The target was a DUF4287 domain-containing protein from Corynebacterium, possibly a single domain of it.

Target sequence: MRFKEPTGKTLEEWLRELGDPSALTHREMAAWFVDKGVPAWWAQSLTVAVEQQIGRRVVGQTCAGTFSASASKTMPGEWEATFEAFTRFMTPDRLPMAGSEPSTSATEKWRYWRTQLIDGSKVVITCQEKPGGKVTFAVNHDGLEDNVSRETMKIHWRGVLGDFVDTR

Starting minibinder sequence: SRDDRYRALIEALERLVDSVDDYDTFKEEASEIIREFSDDDDDDDDDLYDEVLEQAEDYYADRRELRRQ

In silico complex, binder last:
């Protein structure tokens, strides 16, 4: 049970104590959980879960108030060569809309591909080396307006990663 | 076991929250943690990552607001 161990109660038990939360803002609800002894991280988790259950997403409670879509794929390949091939593969037509010229960067652990799309959303794709001669590409698409856009973008990026795998 | 892996994952995420001050750094490190515990490409891992990020976004926004006071 997701919340029982970290908070001491199930979501159903918390809902029973909380009563009707429809008059509480996200922040007020999270504070209510903290006042009940729930650690702040789990209080946010419970608040999101309650809002999802009652059909109210937390909108207008944070400055960001947006959605993220992710997708990932692990594939065989040498880390740096596969990332370089990916950067060539990512022509503008693979984007869901027009975006900035992509930039790349690197740390010891990750290779990054980044673009900002014309709707203001941001895409970061990381490439990380995995054991056994494999690499993982992970897409994070932030700043989406709603859950429909999020689900659409998860499908899109899964398709793009799948197409890249097919080229290898 | 799968329950033990899940507990280890949650503990790693809690430690990450305690050590990282900003959402962007959290996003990168959480991605590694979540996807390191999977041996295959699993849409459930991406859904878990999305779920973690959603609460993390609210958590770090709230933390920034409290710092401003």
């Amino acid at each position: 049970m997701r919340f029982k161990e970290p908070t001491g109660k199930t979501l159903e038990e918390w809902l029973r104590e909380l009563g009707d939360p429809s008059a509480l803002t996200h922040r007020e609800m999270a504070a209510w959980f903290v006042d009940k002894g729930v650690p702040a991280w789990w209080a946010q988790s419970l608040t999101v879960a309650v809002e999802q259950q009652i059909g109210r997403r937390v909108v207008g409670q944070t400055c960001a108030g947006t959605f993220s879509a992710s997708a990932s794929k692990t594939m065989p390949g040498e880390w740096e060569a596969t990332f370089e091939a990916f950067t060539r593969f990512m022509t503008p037509d693979r984007l869901p809309m027009a975006g900035s010229e992509p930039s790349t960067s690197a740390t010891e652990k990750w290779r990054y591909w980044r673009t900002q799309l014309i709707d203001g959303s941001k895409v970061v794709i990381t490439c990380q080396e995995k054991p056994g001669g494999k690499v993982t590409f992970a897409v994070n698409h932030d700043g989406l307006e709603d859950n429909v856009s999020r689900e659409t973008m998860k499908i899109h990026w899964r398709g793009v990663l799948g197409d890249f795998v097919d080229t290898r | 076991s799968r329950d033990d892996r899940y507990r280890a994952l949650i503990e790693a995420l809690e430690r990450l929250v305690d050590s990282v001050d900003d959402y962007d750094t959290f996003k990168e490190e959480a991605s590694e943690i979540i996807r390191e515990f999977s041996d295959d490409d699993d849409d459930d891992d991406d859904d878990l990552y999305d779920e973690v990020l959603e609460q993390a976004e609210d958590y770090y926004a709230d933390r920034r607001e409290l710092r401003r006071q």

All structures and outcomes here were computed by a prediction model, and none was tested experimentally.

The first mutant was Val52Thr + Gln55Ile, both in binder helix 3. Val52 had rested on target Trp41, while Gln55 lay against target Trp41 and Ser45, hydrogen bonding to the former's backbone and to the latter. Predicted binding was improved, and this became the current lead. Thr52 stayed on Trp41, and Ile55 kept the packing without the hydrogen bonds. A branched side chain may suit this aromatic patch, though either edit could have been responsible.

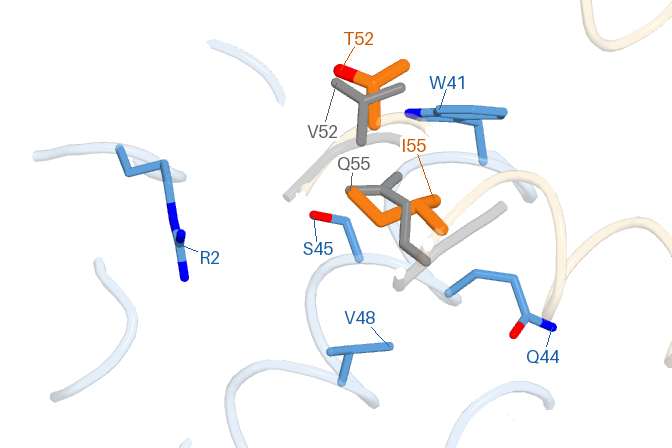
Gln55Ile and Val52Thr near target Trp41, Gln44 and Ser45, with old side chains gray, new ones orange and target residues blue. Only one of the repeated predictions is pictured each time, with dashes for its possible hydrogen bonds; a bond that most other predictions lack is treated as absent in the text.

Next came Ile10Val + Glu54Asn + Ile55Thr. Ile10, in helix 1, had touched target Trp41 and Trp42, Glu54 had hydrogen bonded to the target's Gly60 backbone, and Ile55 had lain on Trp41 and Ser45. Computed binding went down. The pose shifted, Val10 reached only Trp42, and Asn54 merely grazed the Gly60 loop, although Thr55 gained a hydrogen bond to Ser45. The shorter side chains at 10 and 54 may have loosened the fit.

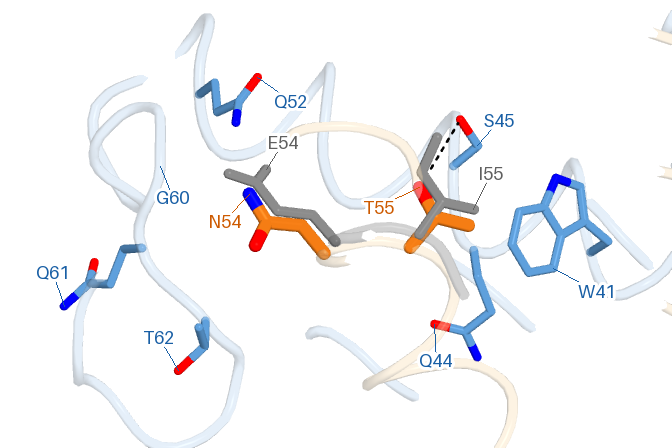
Ile55Thr and Glu54Asn with target Trp41, Ser45 and Gly60.

Tyr49Trp + Glu51Lys + Leu66Met altered helix 3, where Tyr49 had leaned on target Ser70, Glu51 had formed a salt bridge with target Arg2, and Leu66 had brushed target Arg27. The modelled interface deteriorated sharply. No reliable pose emerged, so crowding by tryptophan and repulsion between lysine and Arg2 remained conjectures.

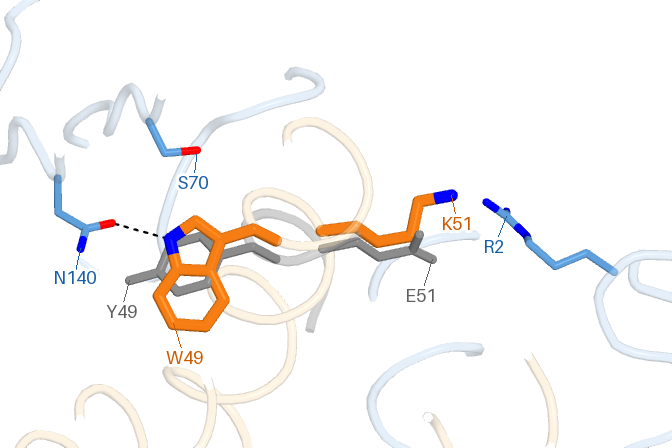
Tyr49Trp and Glu51Lys with target Arg2, Ser70 and Asn140.

In Asp46Gly + Leu66Pro, the aspartate had sat against a target strand at Ser70 and Ala71 and hydrogen bonded to Ser72, while the leucine had only skimmed target Arg27. This mutant was far inferior by the score, and the model could not place it with confidence. Glycine removes the bonding side chain, and both glycine and proline tend to destabilize helices, so either edit might have done the damage.

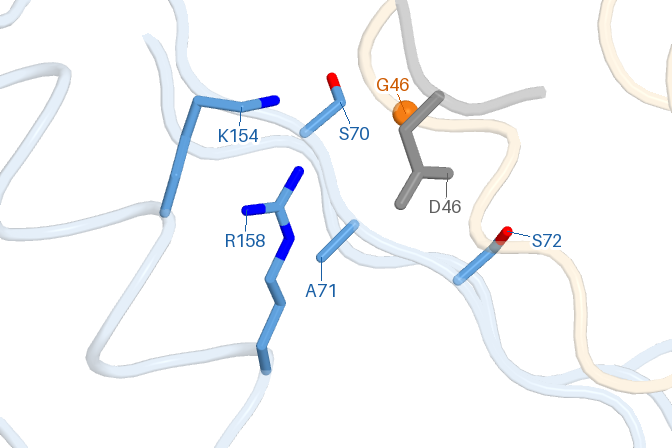
Asp46Gly beside target Ser70, Ala71 and Ser72.

Asp46Asn + Glu57Asn replaced the same Ser72-bonded aspartate, along with a helix 3 glutamate at the fringe of target Thr62 and Cys63. Predicted binding was reduced. Asn46 kept a hydrogen bond to Ser72 but lost the one to its backbone, and Asn57 hardly reached Cys63. A carboxylate at 46 may better suit this strand and the nearby target Lys154 and Arg158, though the edits were not separated.

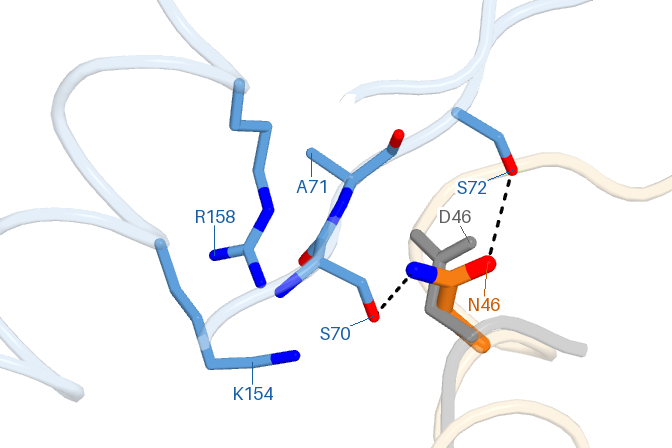
Asp46Asn among target Ser72, Lys154 and Arg158.

Asp58Ser changed a helix 3 residue that had lain against target His26 and paired with target Arg57. The edit was predicted to boost binding and was carried forward. Ser58 hydrogen bonded to target His26 and Gln44, while binder Tyr23 and Glu57 settled onto target Cys63 and Thr62. The small hydroxyl probably allowed a snugger fit, worth more than the salt bridge.

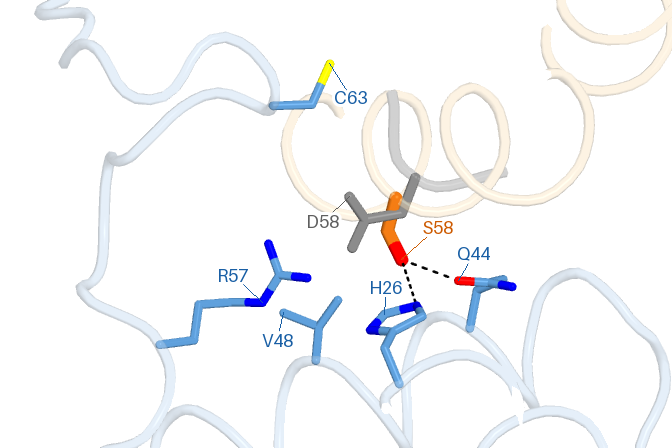
Asp58Ser with target His26, Gln44 and Arg57.

Asp3Arg + Glu32Asp followed. Asp3, in helix 1, had been close to the like-charged target Glu5, and Glu32, in helix 2, had touched target Trp110 and hydrogen bonded to Tyr112. Predicted binding was essentially unchanged, so the current lead stayed. Arg3 formed a salt bridge with Glu5, and Asp32 preserved the glutamate's contacts. The new charge pair may have been too exposed to add much.

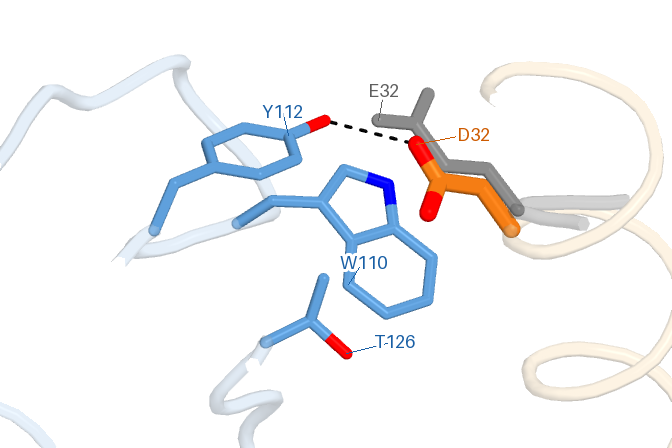
Glu32Asp next to target Trp110 and Tyr112.

Lys27Ser + Glu28Gln involved helix 2 residues that had made salt bridges to target Asp142 and Arg114, respectively. Computed binding held about level. Ser27 had no lasting partner and Gln28 only grazed target Tyr112, while binder Ser31 gained a hydrogen bond to target Asn140. The bridges seemed dispensable, or the new bonding offset their loss.

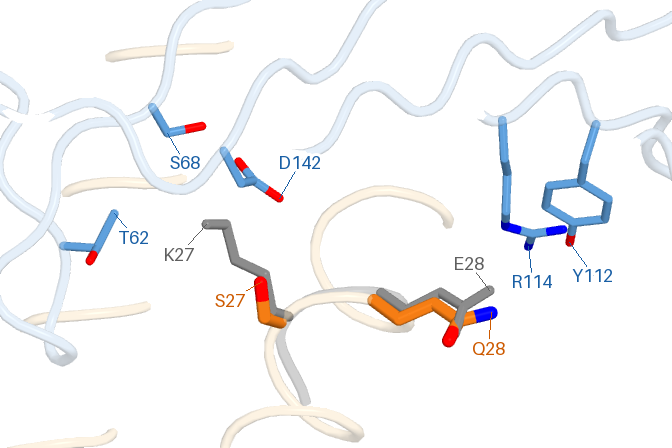
Lys27Ser and Glu28Gln with target Tyr112, Arg114 and Asp142.

In Glu28Trp + Glu36Leu, the two helix 2 glutamates had paired with target Arg114 and Lys109. The mutant was comparable by the score and was not kept. Trp28 lay on target Tyr112 and Val124, and Leu36 on target Trp110, so hydrophobic contact apparently made up for the lost charge pairs.

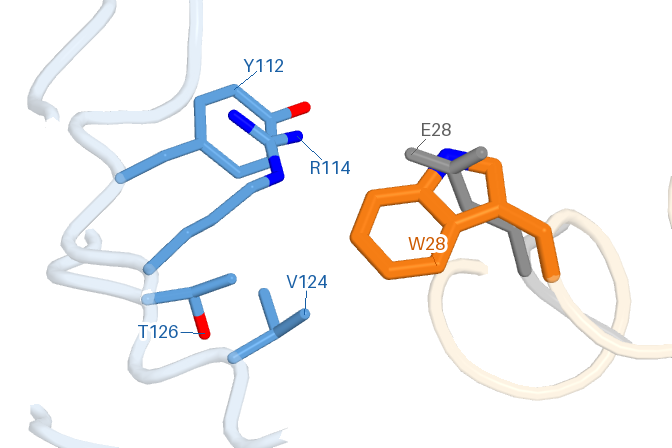
Glu28Trp near target Tyr112, Arg114 and Val124.

Glu36Asn + Asp46Tyr revisited the partner of target Lys109 and the aspartate bonded to target Ser72. The pair was predicted to diminish binding. Asn36 hydrogen bonded to target Gln128, and Tyr46 spread over target Ser70, Ala71, Lys154 and Arg158 without bonding to Ser72. Since the Lys109 bridge had been given up before at no net cost, losing Asp46 was the likelier cause.

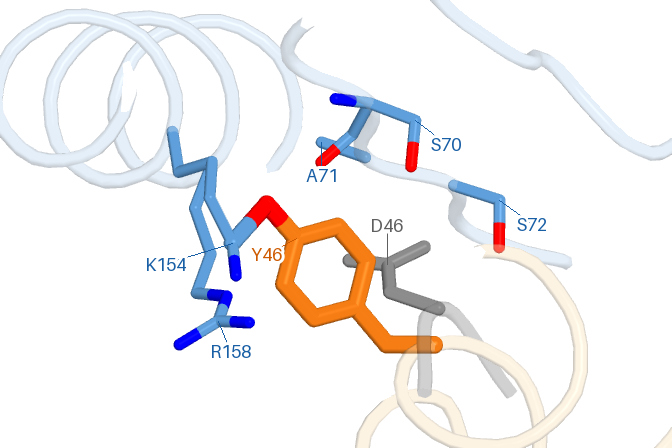
Asp46Tyr with target Ser70, Ser72, Lys154 and Arg158.

Tyr6Leu + Asp40Pro replaced a helix 1 tyrosine resting on target Trp42 and a loop aspartate paired with target Lys130. The modelled interface improved, making this the current lead. Leu6 scarcely reached Trp42 and Pro40 had no stable contact, but binder Asp44 now hydrogen bonded to the target's Lys73 backbone and to Thr74. Proline may have stiffened the loop in a useful shape, although Leu6 could also have contributed.

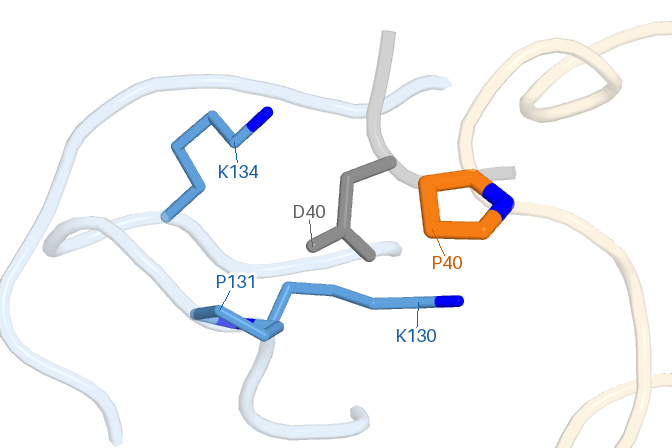
Asp40Pro near target Lys130, Pro131 and Lys134.

Tyr49Phe removed the hydroxyl from a ring that had leaned on target Ser70 and hydrogen bonded to target Asn140. Computed binding barely moved. Phe49 stayed on Ser70, and binder Ser31 and Arg35 took up bonding to Asn140, which may explain why the hydroxyl was not missed.

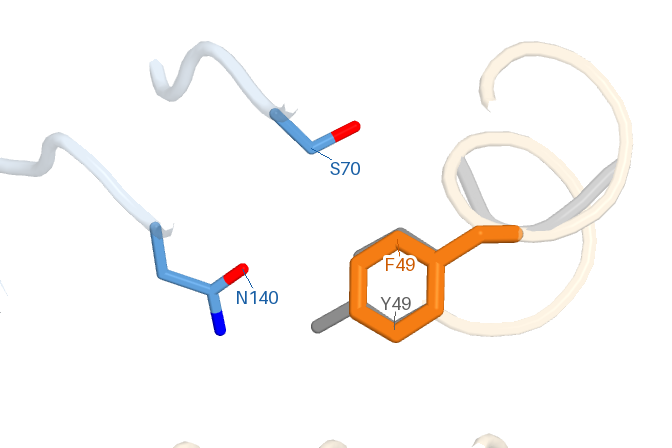
Tyr49Phe with target Ser70 and Asn140.

Ala61Leu enlarged a helix 3 residue that had just brushed target Cys63. Predicted binding was reduced. Leu61 packed against Cys63, but binder Lys27 lost its links to target Ser68 and Asp142, and binder Asp44 its packing on target Thr74. The added bulk probably nudged the binder away from contacts elsewhere.

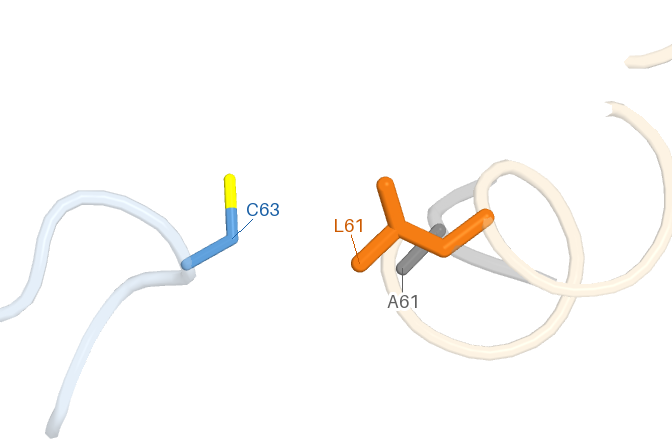
Ala61Leu beside target Cys63.

Ala56Glu + Glu65Pro changed helix 3 residues that had rested on target Trp41 and Arg27, respectively. Computed binding went down steeply. Glu56 found no steady partner, Pro65 hardly touched Arg27, and the binder's loop lost bonds to target Lys130 and Lys73. A charge in place of a small nonpolar contact and a proline within a helix were both plausible causes.

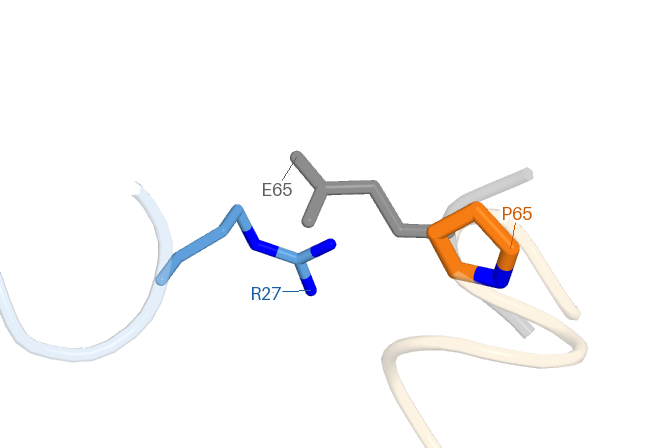
Glu65Pro near target Arg27, with the old binder laid onto the new pose.

Ile55Val trimmed the side chain lying on target Trp41 and Ser45. By the score, it was on a par with the current lead. Val55 kept both contacts and also touched target Gln44, suggesting that a smaller branched residue was enough here.

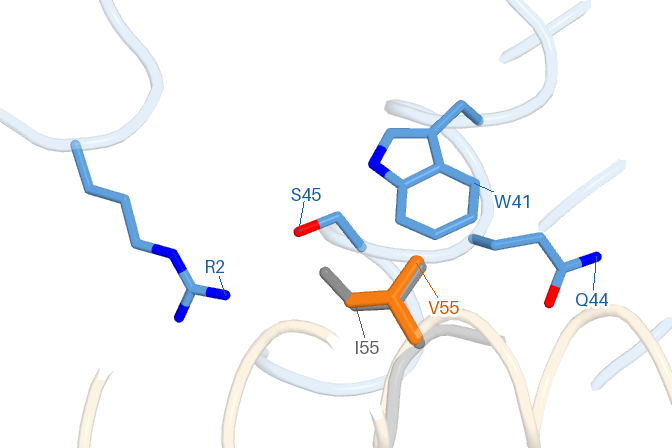
Ile55Val with target Trp41, Gln44 and Ser45.

Glu14Gly + Glu36Arg + Asp44Glu came next. Glu14, in helix 1, had skimmed target Trp41, Glu36 had paired with target Lys109, and loop residue Asp44 had bonded to target Lys73 and Thr74. The modelled interface deteriorated. None of the new residues held a contact. Glutamate may have been too long for the strand edge, but arginine near Lys109 or glycine in a helix could also have hurt.

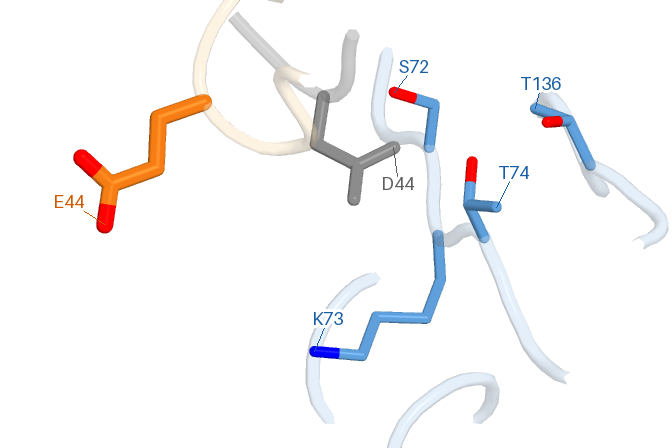
Asp44Glu beside target Ser72, Lys73 and Thr74.

In Lys27Asn + Arg35Tyr, both in helix 2, the lysine had bonded to target Ser68 and Asp142, and the arginine had lain across target Trp110 and Ala138. Predicted binding was greatly reduced. Asn27 hydrogen bonded to target Asn140, Tyr35 sat on target Ser72 and Ala138, and binder Asp44 lost contacts along the strand edge. Lys27 had been replaced earlier without net harm, so suspicion fell on the rigid ring displacing the loop.

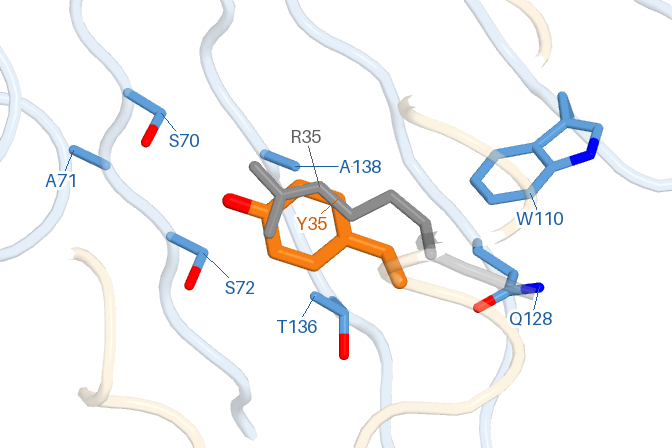
Arg35Tyr with target Ser72, Trp110 and Ala138.

Glu51Met replaced a glutamate that, in the current lead, only grazed target Arg2. Predicted binding was about the same. Met51 packed against Arg2, which suggested that this contact did not require a negative charge.

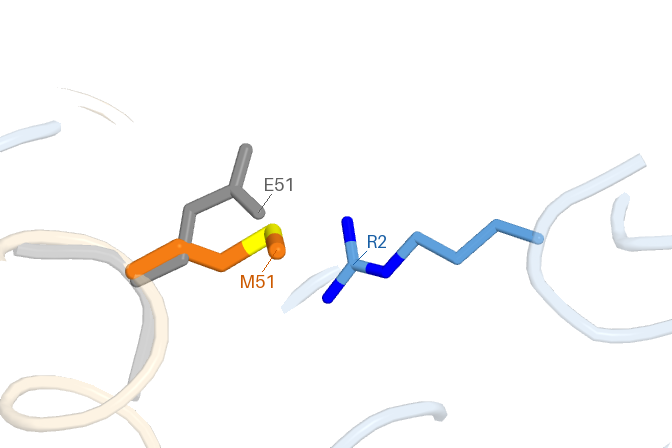
Glu51Met next to target Arg2.

Asp3Arg + Ile55Thr + Glu65Val changed the aspartate near target Glu5, the isoleucine on target Trp41 and Ser45, and the glutamate against target Arg27. Computed binding went up, and the mutant became the current lead. Arg3 paired with Glu5, Thr55 packed on Trp41, Gln44 and Ser45 while hydrogen bonding to Ser45, and Val65 stayed on Arg27. Threonine plausibly combined a branched shape with a useful hydroxyl. However, Thr55 had appeared in an inferior mutant and Arg3 in a neutral one, so no single edit could be credited.

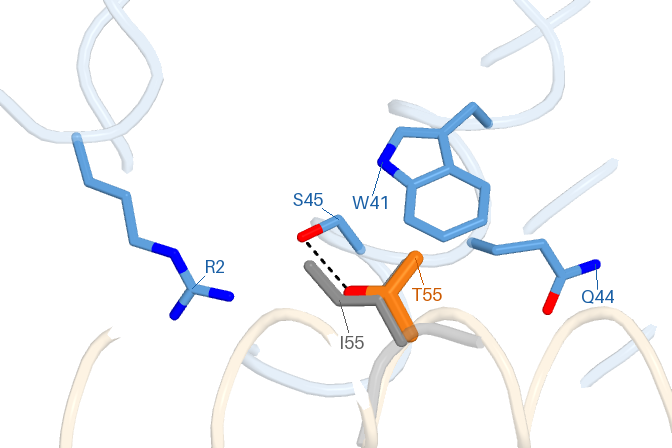
Ile55Thr with target Trp41, Gln44 and Ser45.

That mutant was the best overall, far superior to the start by the score and with a confidently predicted interface. Relative to the start, it carried Asp3Arg + Tyr6Leu + Asp40Pro + Val52Thr + Gln55Thr + Asp58Ser + Glu65Val.

Final sequence: SRRDRLRALIEALERLVDSVDDYDTFKEEASEIIREFSDPDDDDDDDLYDETLETAESYYADRRVLRRQ

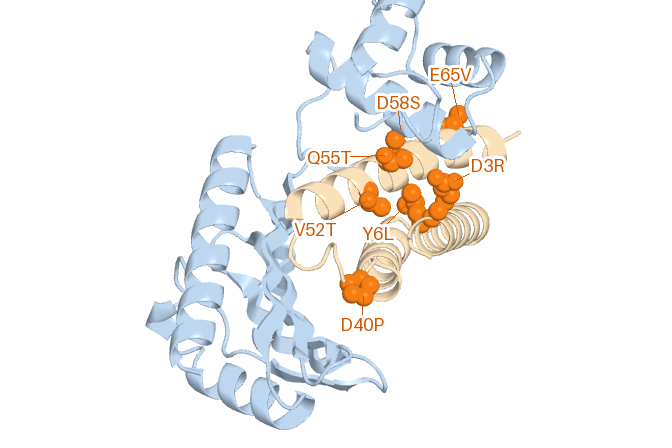
The final complex, with the target pale blue, the binder pale orange and side chains that differ from the start as orange spheres.

The predictions favored compact side chains against the target's helical patch around Trp41. Binder Ile10, Leu13 and Ala56 covered that tryptophan, together with a branched residue at 55, where isoleucine, valine and threonine all served. Serine at 58, bonding to target His26 and Gln44, was the only isolated edit that improved predicted binding.

Along the target strand from Ser70 to Thr74, the predictions favored short acidic residues at binder 44 and 46, with Pro40 possibly shaping the loop. Binder Asp50, never varied, paired with target Arg150 and Lys154. Position 49 accepted tyrosine or phenylalanine, and the flexible Arg35 on target Trp110 seemed worth keeping. The charge pairs at binder 27, 28 and 36 appeared negotiable, as did the charge at 51, provided it was not reversed, a change seen only in a sharply inferior mutant.

The predictions disfavored leucine's bulk at binder 61. On weaker evidence from combined edits, they also argued against replacing Asp44 or Asp46, a ring at 35, a charge at 56, and glycine or proline within the helices.